# A helical minibinder against a cupin type-2 domain-containing protein

The starting design is an 86-residue minibinder with three helices, set against a mostly loop-built surface of a cupin type-2 domain-containing protein.

Target sequence: MRFTGYVFASLLLVSPWTLADEHPASVRLESLLKADKSWDGTRYTHYPSGQPELSVVKITLPPHASLPWHQHAAPNAAYVLSGELTVEKKADGKKLTLRKGEVLPEMVGEIHRGHSGAEPVELIVFYAGQADAPLSTAE

Starting design: QTPLEKEFEAMMQQGGNPNKRLADLKDAVEAYKKGKKKGKNPEAFAQFQEYLAKGMTPEEVVAMAKKEREVMEKEMAKVWNKLMSQ

Residues belong to the binder unless assigned to the target. Helix 1 lies along the target loop from Pro62 to Leu67, packing through Phe8, Met12 and Lys20 and hydrogen bonding through Asn17 and Asn19. On helix 3, Trp80 bridges target Leu67, Pro68 and His70 and the target's C-terminal stretch, which Asn81 and Met84 also hold. Glu73 forms a salt bridge with target Arg113.

All structures and binding outcomes here are model predictions, and none comes from an assay. Each trial alters the parent sequence, meaning the best design up to that point.

## The interface edges and the helical scaffold

Trial 1 makes Arg21→Phe, Gln49→Met, Lys66→Glu and Ala77→Glu. Only Ala77 reaches the target, grazing its Pro68 and Ala138. Binding is modelled for this variant, and the result is a large loss. No reliable complex emerges, so the contacts cannot identify the cause.

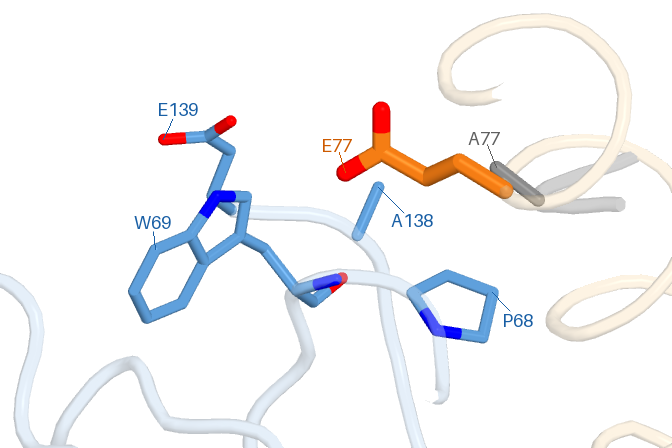
Ala77→Glu near target Pro68, Trp69, Ala138 and Glu139, with the old side chain gray, the new one orange and target residues blue. Each close-up shows one of several predicted models, with close polar atoms joined by dashes; the text follows the consensus of the predictions, so the two can differ.

Trial 2 makes Asn17→Leu, Gln47→Glu, Met64→Ala and Lys67→Ala. Asn17 hydrogen bonds to the backbone of target Pro63 and His64, while the others have no lasting contact. Following these changes, predicted binding is about the same, and the parent stays. None of the new residues engages the target, suggesting that Asn17's bonds are dispensable.

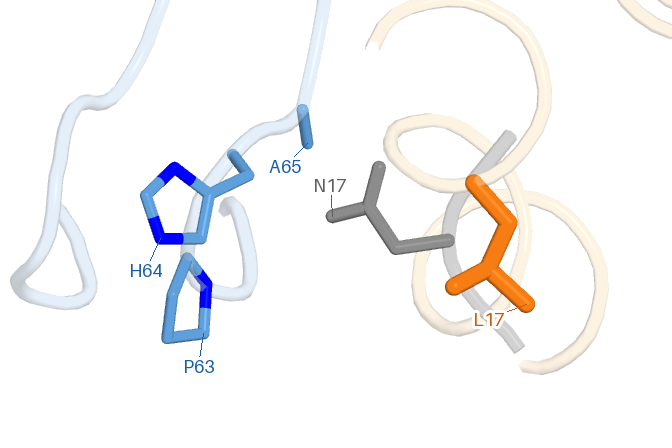
Asn17→Leu beside target Pro63, His64 and Ala65.

Trial 3 makes Gly16→Ala, Arg21→Phe, Ala23→Leu and Val61→Ile, all at positions without steady target contact. The set produces tighter predicted binding and becomes the parent sequence. Ala16 packs against target Pro62 and Ala65, Leu23 against target His64, and Met12 gains target Leu67, although Asn19 loses its bond to target Ser66. Added nonpolar contact and alanine's preference for helices may both help, but no single change is isolated.

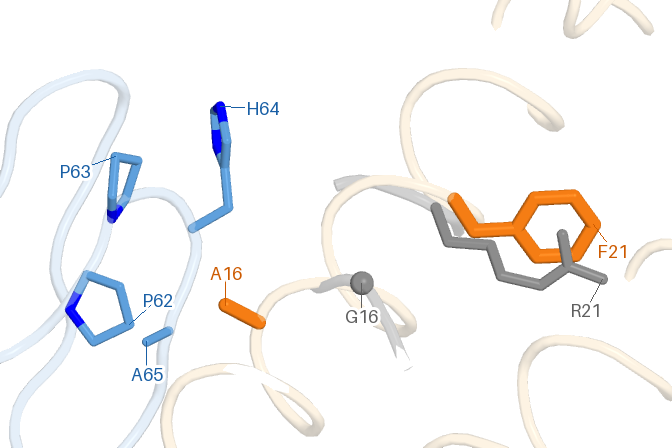
Gly16→Ala and Arg21→Phe with target Pro62 to Ala65, the old binder superimposed on the new pose.

Trial 4 makes Pro18→Val, Arg69→Gln and Met76→Gln. Of these, only Met76 touches the target, at its Pro68. Relative to the parent, predicted binding improves greatly, and all three changes carry forward. Gln76 only brushes target Ser66 and Pro68, Phe8 loses target Leu67, and Met12 and Ala16 lose target Pro62. The contacts do not explain the gain, though removing a proline might settle helix 1.

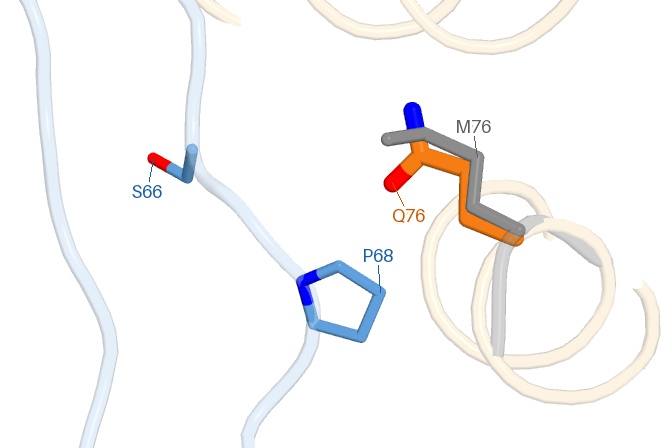
Met76→Gln beside target Ser66 and Pro68.

## The target's His64 loop and Ala138

Trial 5 makes Ala16→Ser and Asn19→Pro. In the parent, Ala16 rests on target Ala65 and Asn19 bonds to the backbone of target His64. The variant shows a large predicted loss, with no dependable pose. Proline cannot reproduce that side-chain bond and may distort the helix, but serine could also contribute.

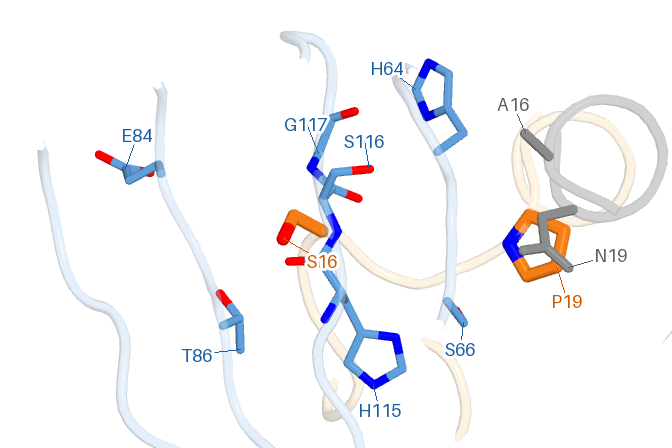
Ala16→Ser and Asn19→Pro near target His64 and Ser66, the variant superimposed on the earlier design's pose.

Trial 6 makes Ala16→Leu, at the contact with target Ala65, and Asn81→Leu. Asn81 packs on target Ala138 and hydrogen bonds to its backbone. After these changes, predicted binding is sharply reduced, and the model cannot place the binder with confidence. Crowding at 16 and removal of the amide at 81 are both plausible causes.

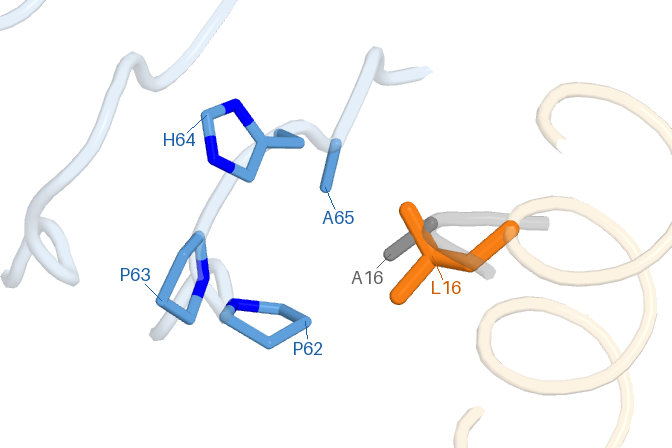
Ala16→Leu with target Pro62 to Ala65.

Trial 7 makes Ala16→Glu, Asn19→Ala and Ala77→Tyr. The old residues touch target Ala65, the target His64 backbone and, lightly, target Pro68 and Ala138, respectively. The combination produces much looser predicted binding and no trustworthy pose. It puts a charge at a nonpolar contact, removes a hydrogen-bonding group and adds bulk, and these effects cannot be separated.

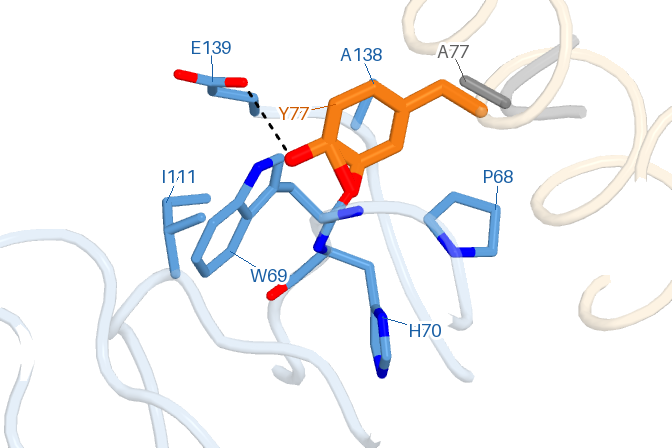
Ala77→Tyr among target Pro68, Trp69, His70, Ala138 and Glu139.

Trial 8 makes Asn19→Gln, at the bond to target His64, and Ala77→Phe, at the light contact with target Pro68 and Ala138. Against the parent, predicted binding deteriorates greatly. Gln19 keeps its bond and adds one to target Ser66. Phe77 packs on target Pro68 and Ala138, but Trp80 and Asn81 both lose hold of that alanine. The ring may be displacing more useful contacts than it supplies.

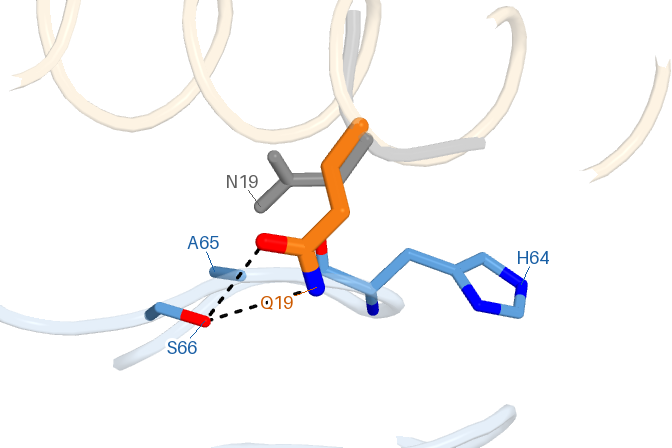
Asn19→Gln with target His64, Ala65 and Ser66.

Trial 9 makes Ala16→Arg and Asn81→Gln, replacing the residues on target Ala65 and Ala138. The modelled result is a large loss, without a credible complex. Glutamine keeps the amide, so its extra length may matter, but the bulky arginine could account for the result alone.

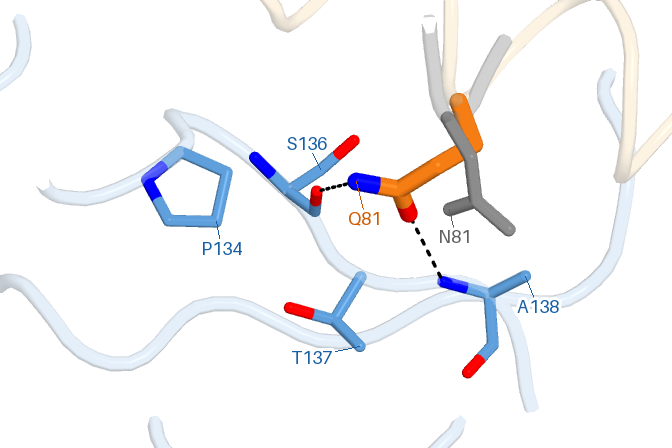
Asn81→Gln near target Pro134, Ser136, Thr137 and Ala138.

Trial 10 makes Ala16→Ile, Leu23→Phe and Gln76→His. Ala16 sits on target Ala65, Leu23 now just grazes target His64, and Gln76 brushes target Ser66 and Pro68. Following these changes, predicted binding is greatly reduced. Ile16 spreads across target Pro62, His64 and Ala65, Phe23 makes no lasting contact, and His76 only skims target Pro68. Gln13 loses target Pro62, while Asn19 and Lys20 lose target His64, as though the branched isoleucine props helix 1 away from the loop.

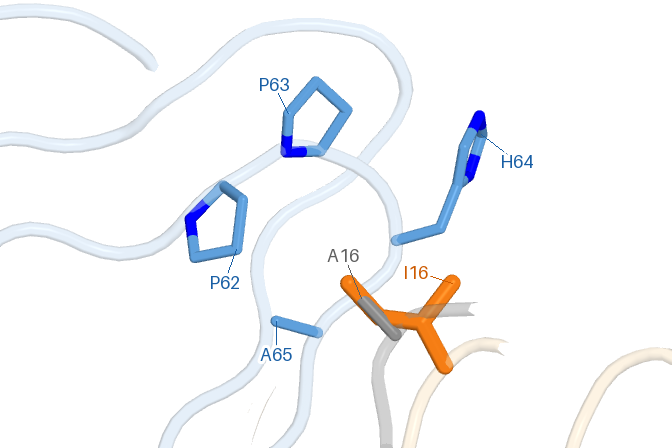
Ala16→Ile with target Pro62 to Ala65.

## The target's Pro68 and C-terminal stretch

Trial 11 makes Gln13→Arg, Ala77→Val and Met84→Leu. Gln13 packs on target Pro62, and Ala77 skims target Pro68 and Ala138. Met84 packs on target Tyr127, Leu135 and Ser136, with a backbone-to-backbone bond to that leucine. The changes produce much looser predicted binding. Arg13 loses steady contact, Val77 remains marginal, and Leu84 shifts to target Ser136 and Thr137. Trp80 also loses its bond to target Ser136, so a disturbed helix 3 anchor may be part of the cause.

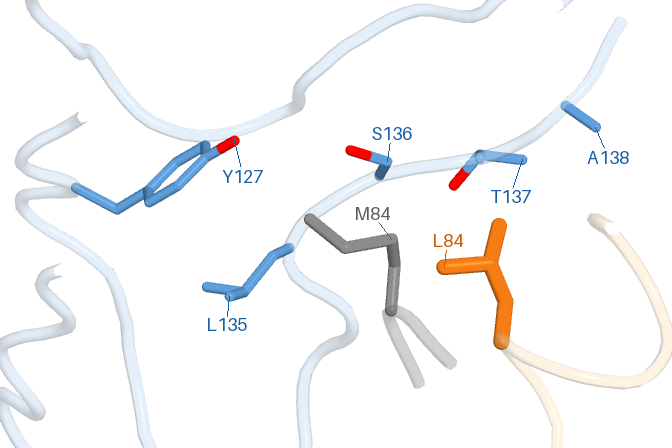
Met84→Leu with target Tyr127 and Leu135 to Ala138.

Trial 12 makes Ala16→Leu, on target Ala65, and Ser85→Val, which replaces a faint contact with target Pro134. Relative to the parent, predicted binding deteriorates sharply. Both new residues keep those contacts, but helix 1 rearranges: Phe8 and Met12 gain target Pro68, while Met12 loses target Leu67, Gln13 loses target Pro62 and Asn19 loses its bond to target His64. The resemblance to trial 10 points toward excess bulk at 16.

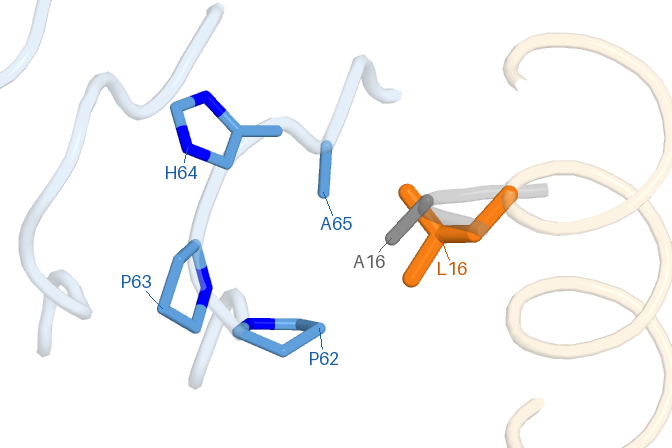
Ala16→Leu beside target Pro62, Pro63, His64 and Ala65.

Trial 13 makes Met11→Leu, at a position with no steady contact, and Gln76→Met, at the light contact with target Ser66 and Pro68. The modelled result is a gain, and this becomes the parent sequence. Leu11 stays off the target and Met76 still only brushes it. However, Phe8 now packs on target Leu67 and Pro68, and Met12 trades target Leu67 for Leu61. The benefit may be indirect, through better seating of helix 1. Restoring methionine also casts doubt on Gln76 as the source of trial 4's gain.

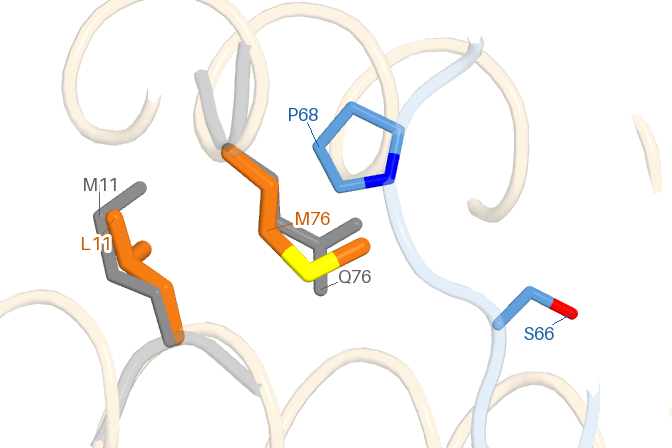
Gln76→Met and Met11→Leu, with target Ser66 and Pro68.

Trial 14 makes Lys20→Leu, Trp80→Phe and Met84→Arg. Lys20 packs on target His64, and Met84 on target Leu135 and Ser136. Trp80 covers target Leu67, Pro68, His70, Ser136 and Ala138 and hydrogen bonds to the serine. After these changes, predicted binding is greatly reduced. Leu20 keeps its contact, while Arg84 bonds to target Tyr127 and Ser136 but loses the backbone pairing with target Leu135. Phe80, smaller and lacking the indole NH, loses target Leu67 and the serine bond. Either helix 3 change could explain the decline.

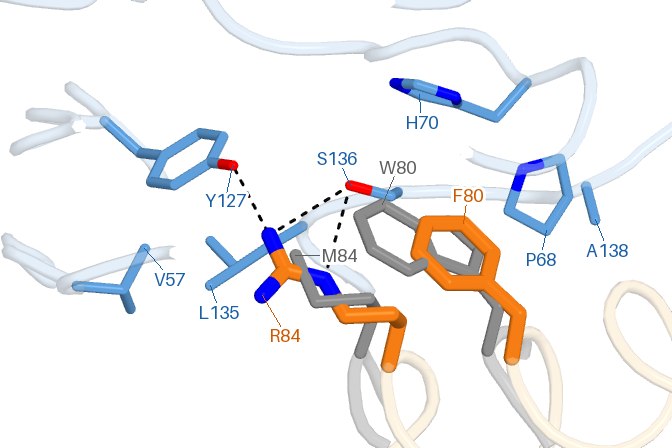
Trp80→Phe and Met84→Arg among target Pro68, His70, Tyr127, Leu135, Ser136 and Ala138.

## Outer positions and the length of helix 3

Trial 15 makes Phe21→Arg, Gly39→Ala, Val62→Ile and Lys66→Glu, none at a steady contact. The set produces roughly equivalent predicted binding and is not kept. The new residues also stay clear of the target, though Met76 now packs on its Pro68. Tolerance at 21 and 66 shifts suspicion for trial 1 toward Ala77→Glu or Gln49→Met.

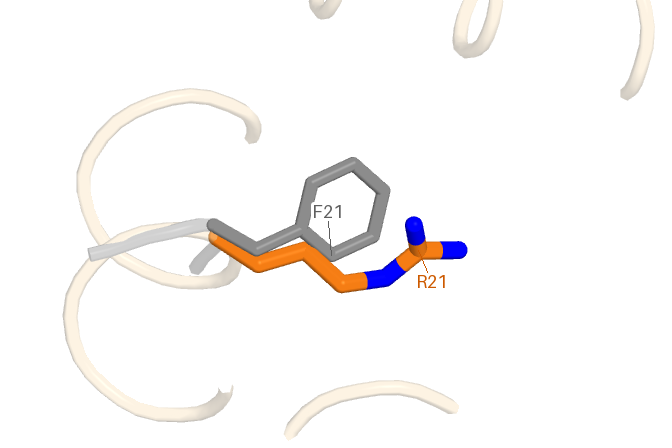
Phe21→Arg, with no target residue near enough to draw.

Trial 16 makes Lys20→Arg, Glu73→Asn and Met76→Phe. These replace the packing on target His64, the salt bridge to target Arg113 and the light contact with target Ser66 and Pro68. Against the parent, predicted binding deteriorates. Arg20 keeps its contact, but neutral Asn73 scarcely reaches the target arginine. Phe76 takes up target Leu67 and Pro68 as Phe8 loses both. The missing charge pair and competition between the rings are both possible costs.

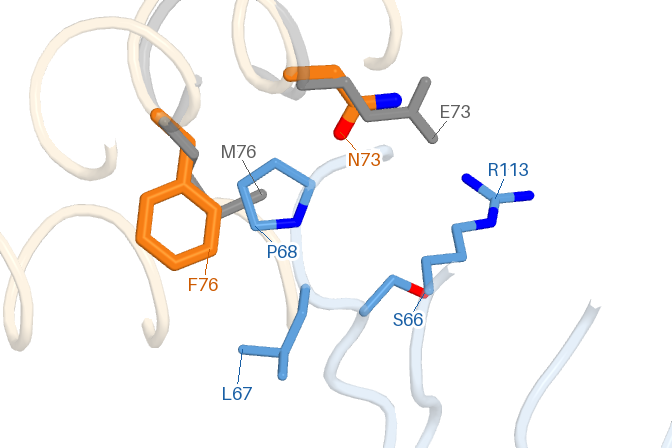
Met76→Phe and Glu73→Asn with target Ser66, Leu67, Pro68 and Arg113.

Trial 17 makes Ala77→Lys and Met84→Trp. Ala77 grazes target Pro68 and Ala138, and Met84 holds target Leu135 and Ser136. The modelled result is near parity, so the parent stays. Lys77 packs on target Trp69 and Ala138 and forms a salt bridge with target Glu139, an acid that might have repelled Glu77 in trial 1. Trp84 extends its packing to target Val57 and Tyr127 but gives up the backbone bond to target Leu135. Gains and losses may cancel.

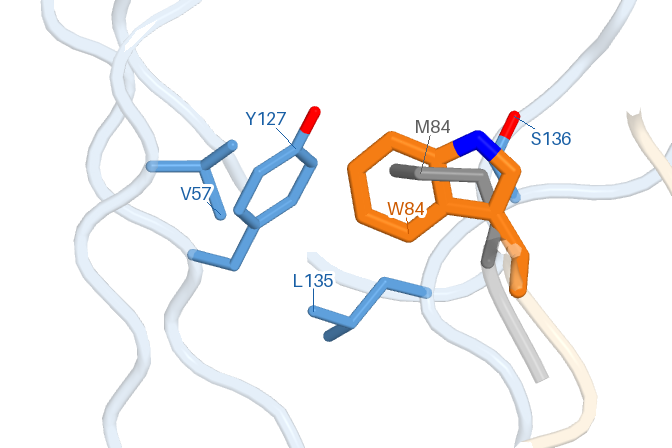
Met84→Trp with target Val57, Tyr127, Leu135 and Ser136.

Trial 18 makes Ala16→Gly, Glu73→Asp, Met84→Glu and Ser85→Ala. The old residues meet target Ala65, Arg113, the Leu135–Ser136 pair and, faintly, Pro134, respectively. Following these changes, predicted binding is reduced. Asp73 preserves the salt bridge, but Gly16 only skims the loop, Ala85 loses contact, and Phe8 and Met12 lose target Leu67 and Ala65. Glu84 bonds to the target backbone yet no longer packs on its Leu135. Thinner nonpolar packing in both helices is a likely explanation.

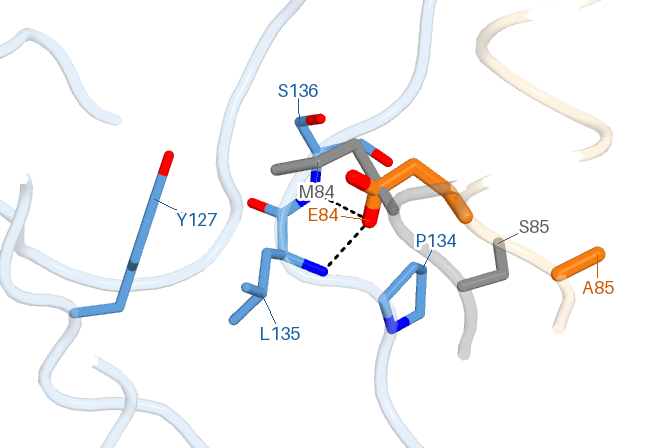
Met84→Glu and Ser85→Ala with target Tyr127, Pro134, Leu135 and Ser136.

## What the target wants from a binder

The best design is that of trial 13, with a confidently modelled interface and far better predicted binding than the start. It carries Met11→Leu, Gly16→Ala, Pro18→Val, Arg21→Phe, Ala23→Leu, Val61→Ile and Arg69→Gln.

Final design: QTPLEKEFEALMQQGANVNKFLLDLKDAVEAYKKGKKKGKNPEAFAQFQEYLAKGMTPEEIVAMAKKEQEVMEKEMAKVWNKLMSQ

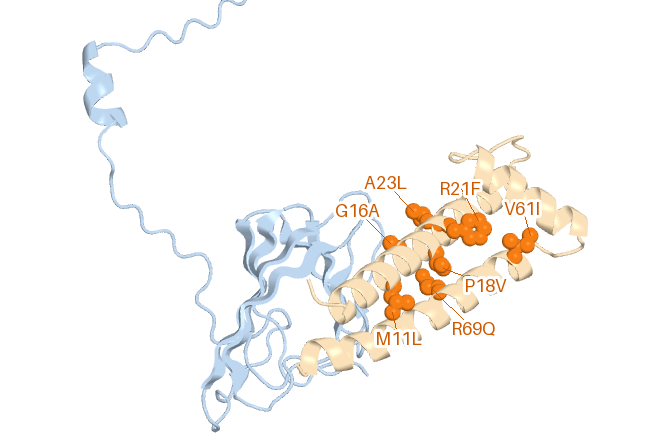
The final complex, with the target pale blue, the binder pale orange and side chains that differ from the start as orange spheres.

On helix 1, the predictions favor a close fit to the target loop: nonpolar Phe8 and Met12 over target Leu61 to Pro68, Gln13 on target Pro62, and Asn19 and Lys20 at target His64. Alanine appears to be the right size at 16. Every variant replacing it or Asn19 fares worse, though always alongside other changes.

On helix 3, they favor tryptophan at 80 for its broad face and bond to target Ser136, asparagine at 81 for the target Ala138 backbone, and an acid at 73 opposite target Arg113. Position 84 suits a large nonpolar side chain that packs on target Leu135, either methionine or, at least with Lys77, tryptophan.

The predictions argue against bulk at 16, aromatic rings at 76 or 77, an acid at 77 and charge at 84. They also caution against judging a side chain by its own contacts, since added packing often comes as neighbors lose theirs, and the largest gain comes with no new contact to explain it.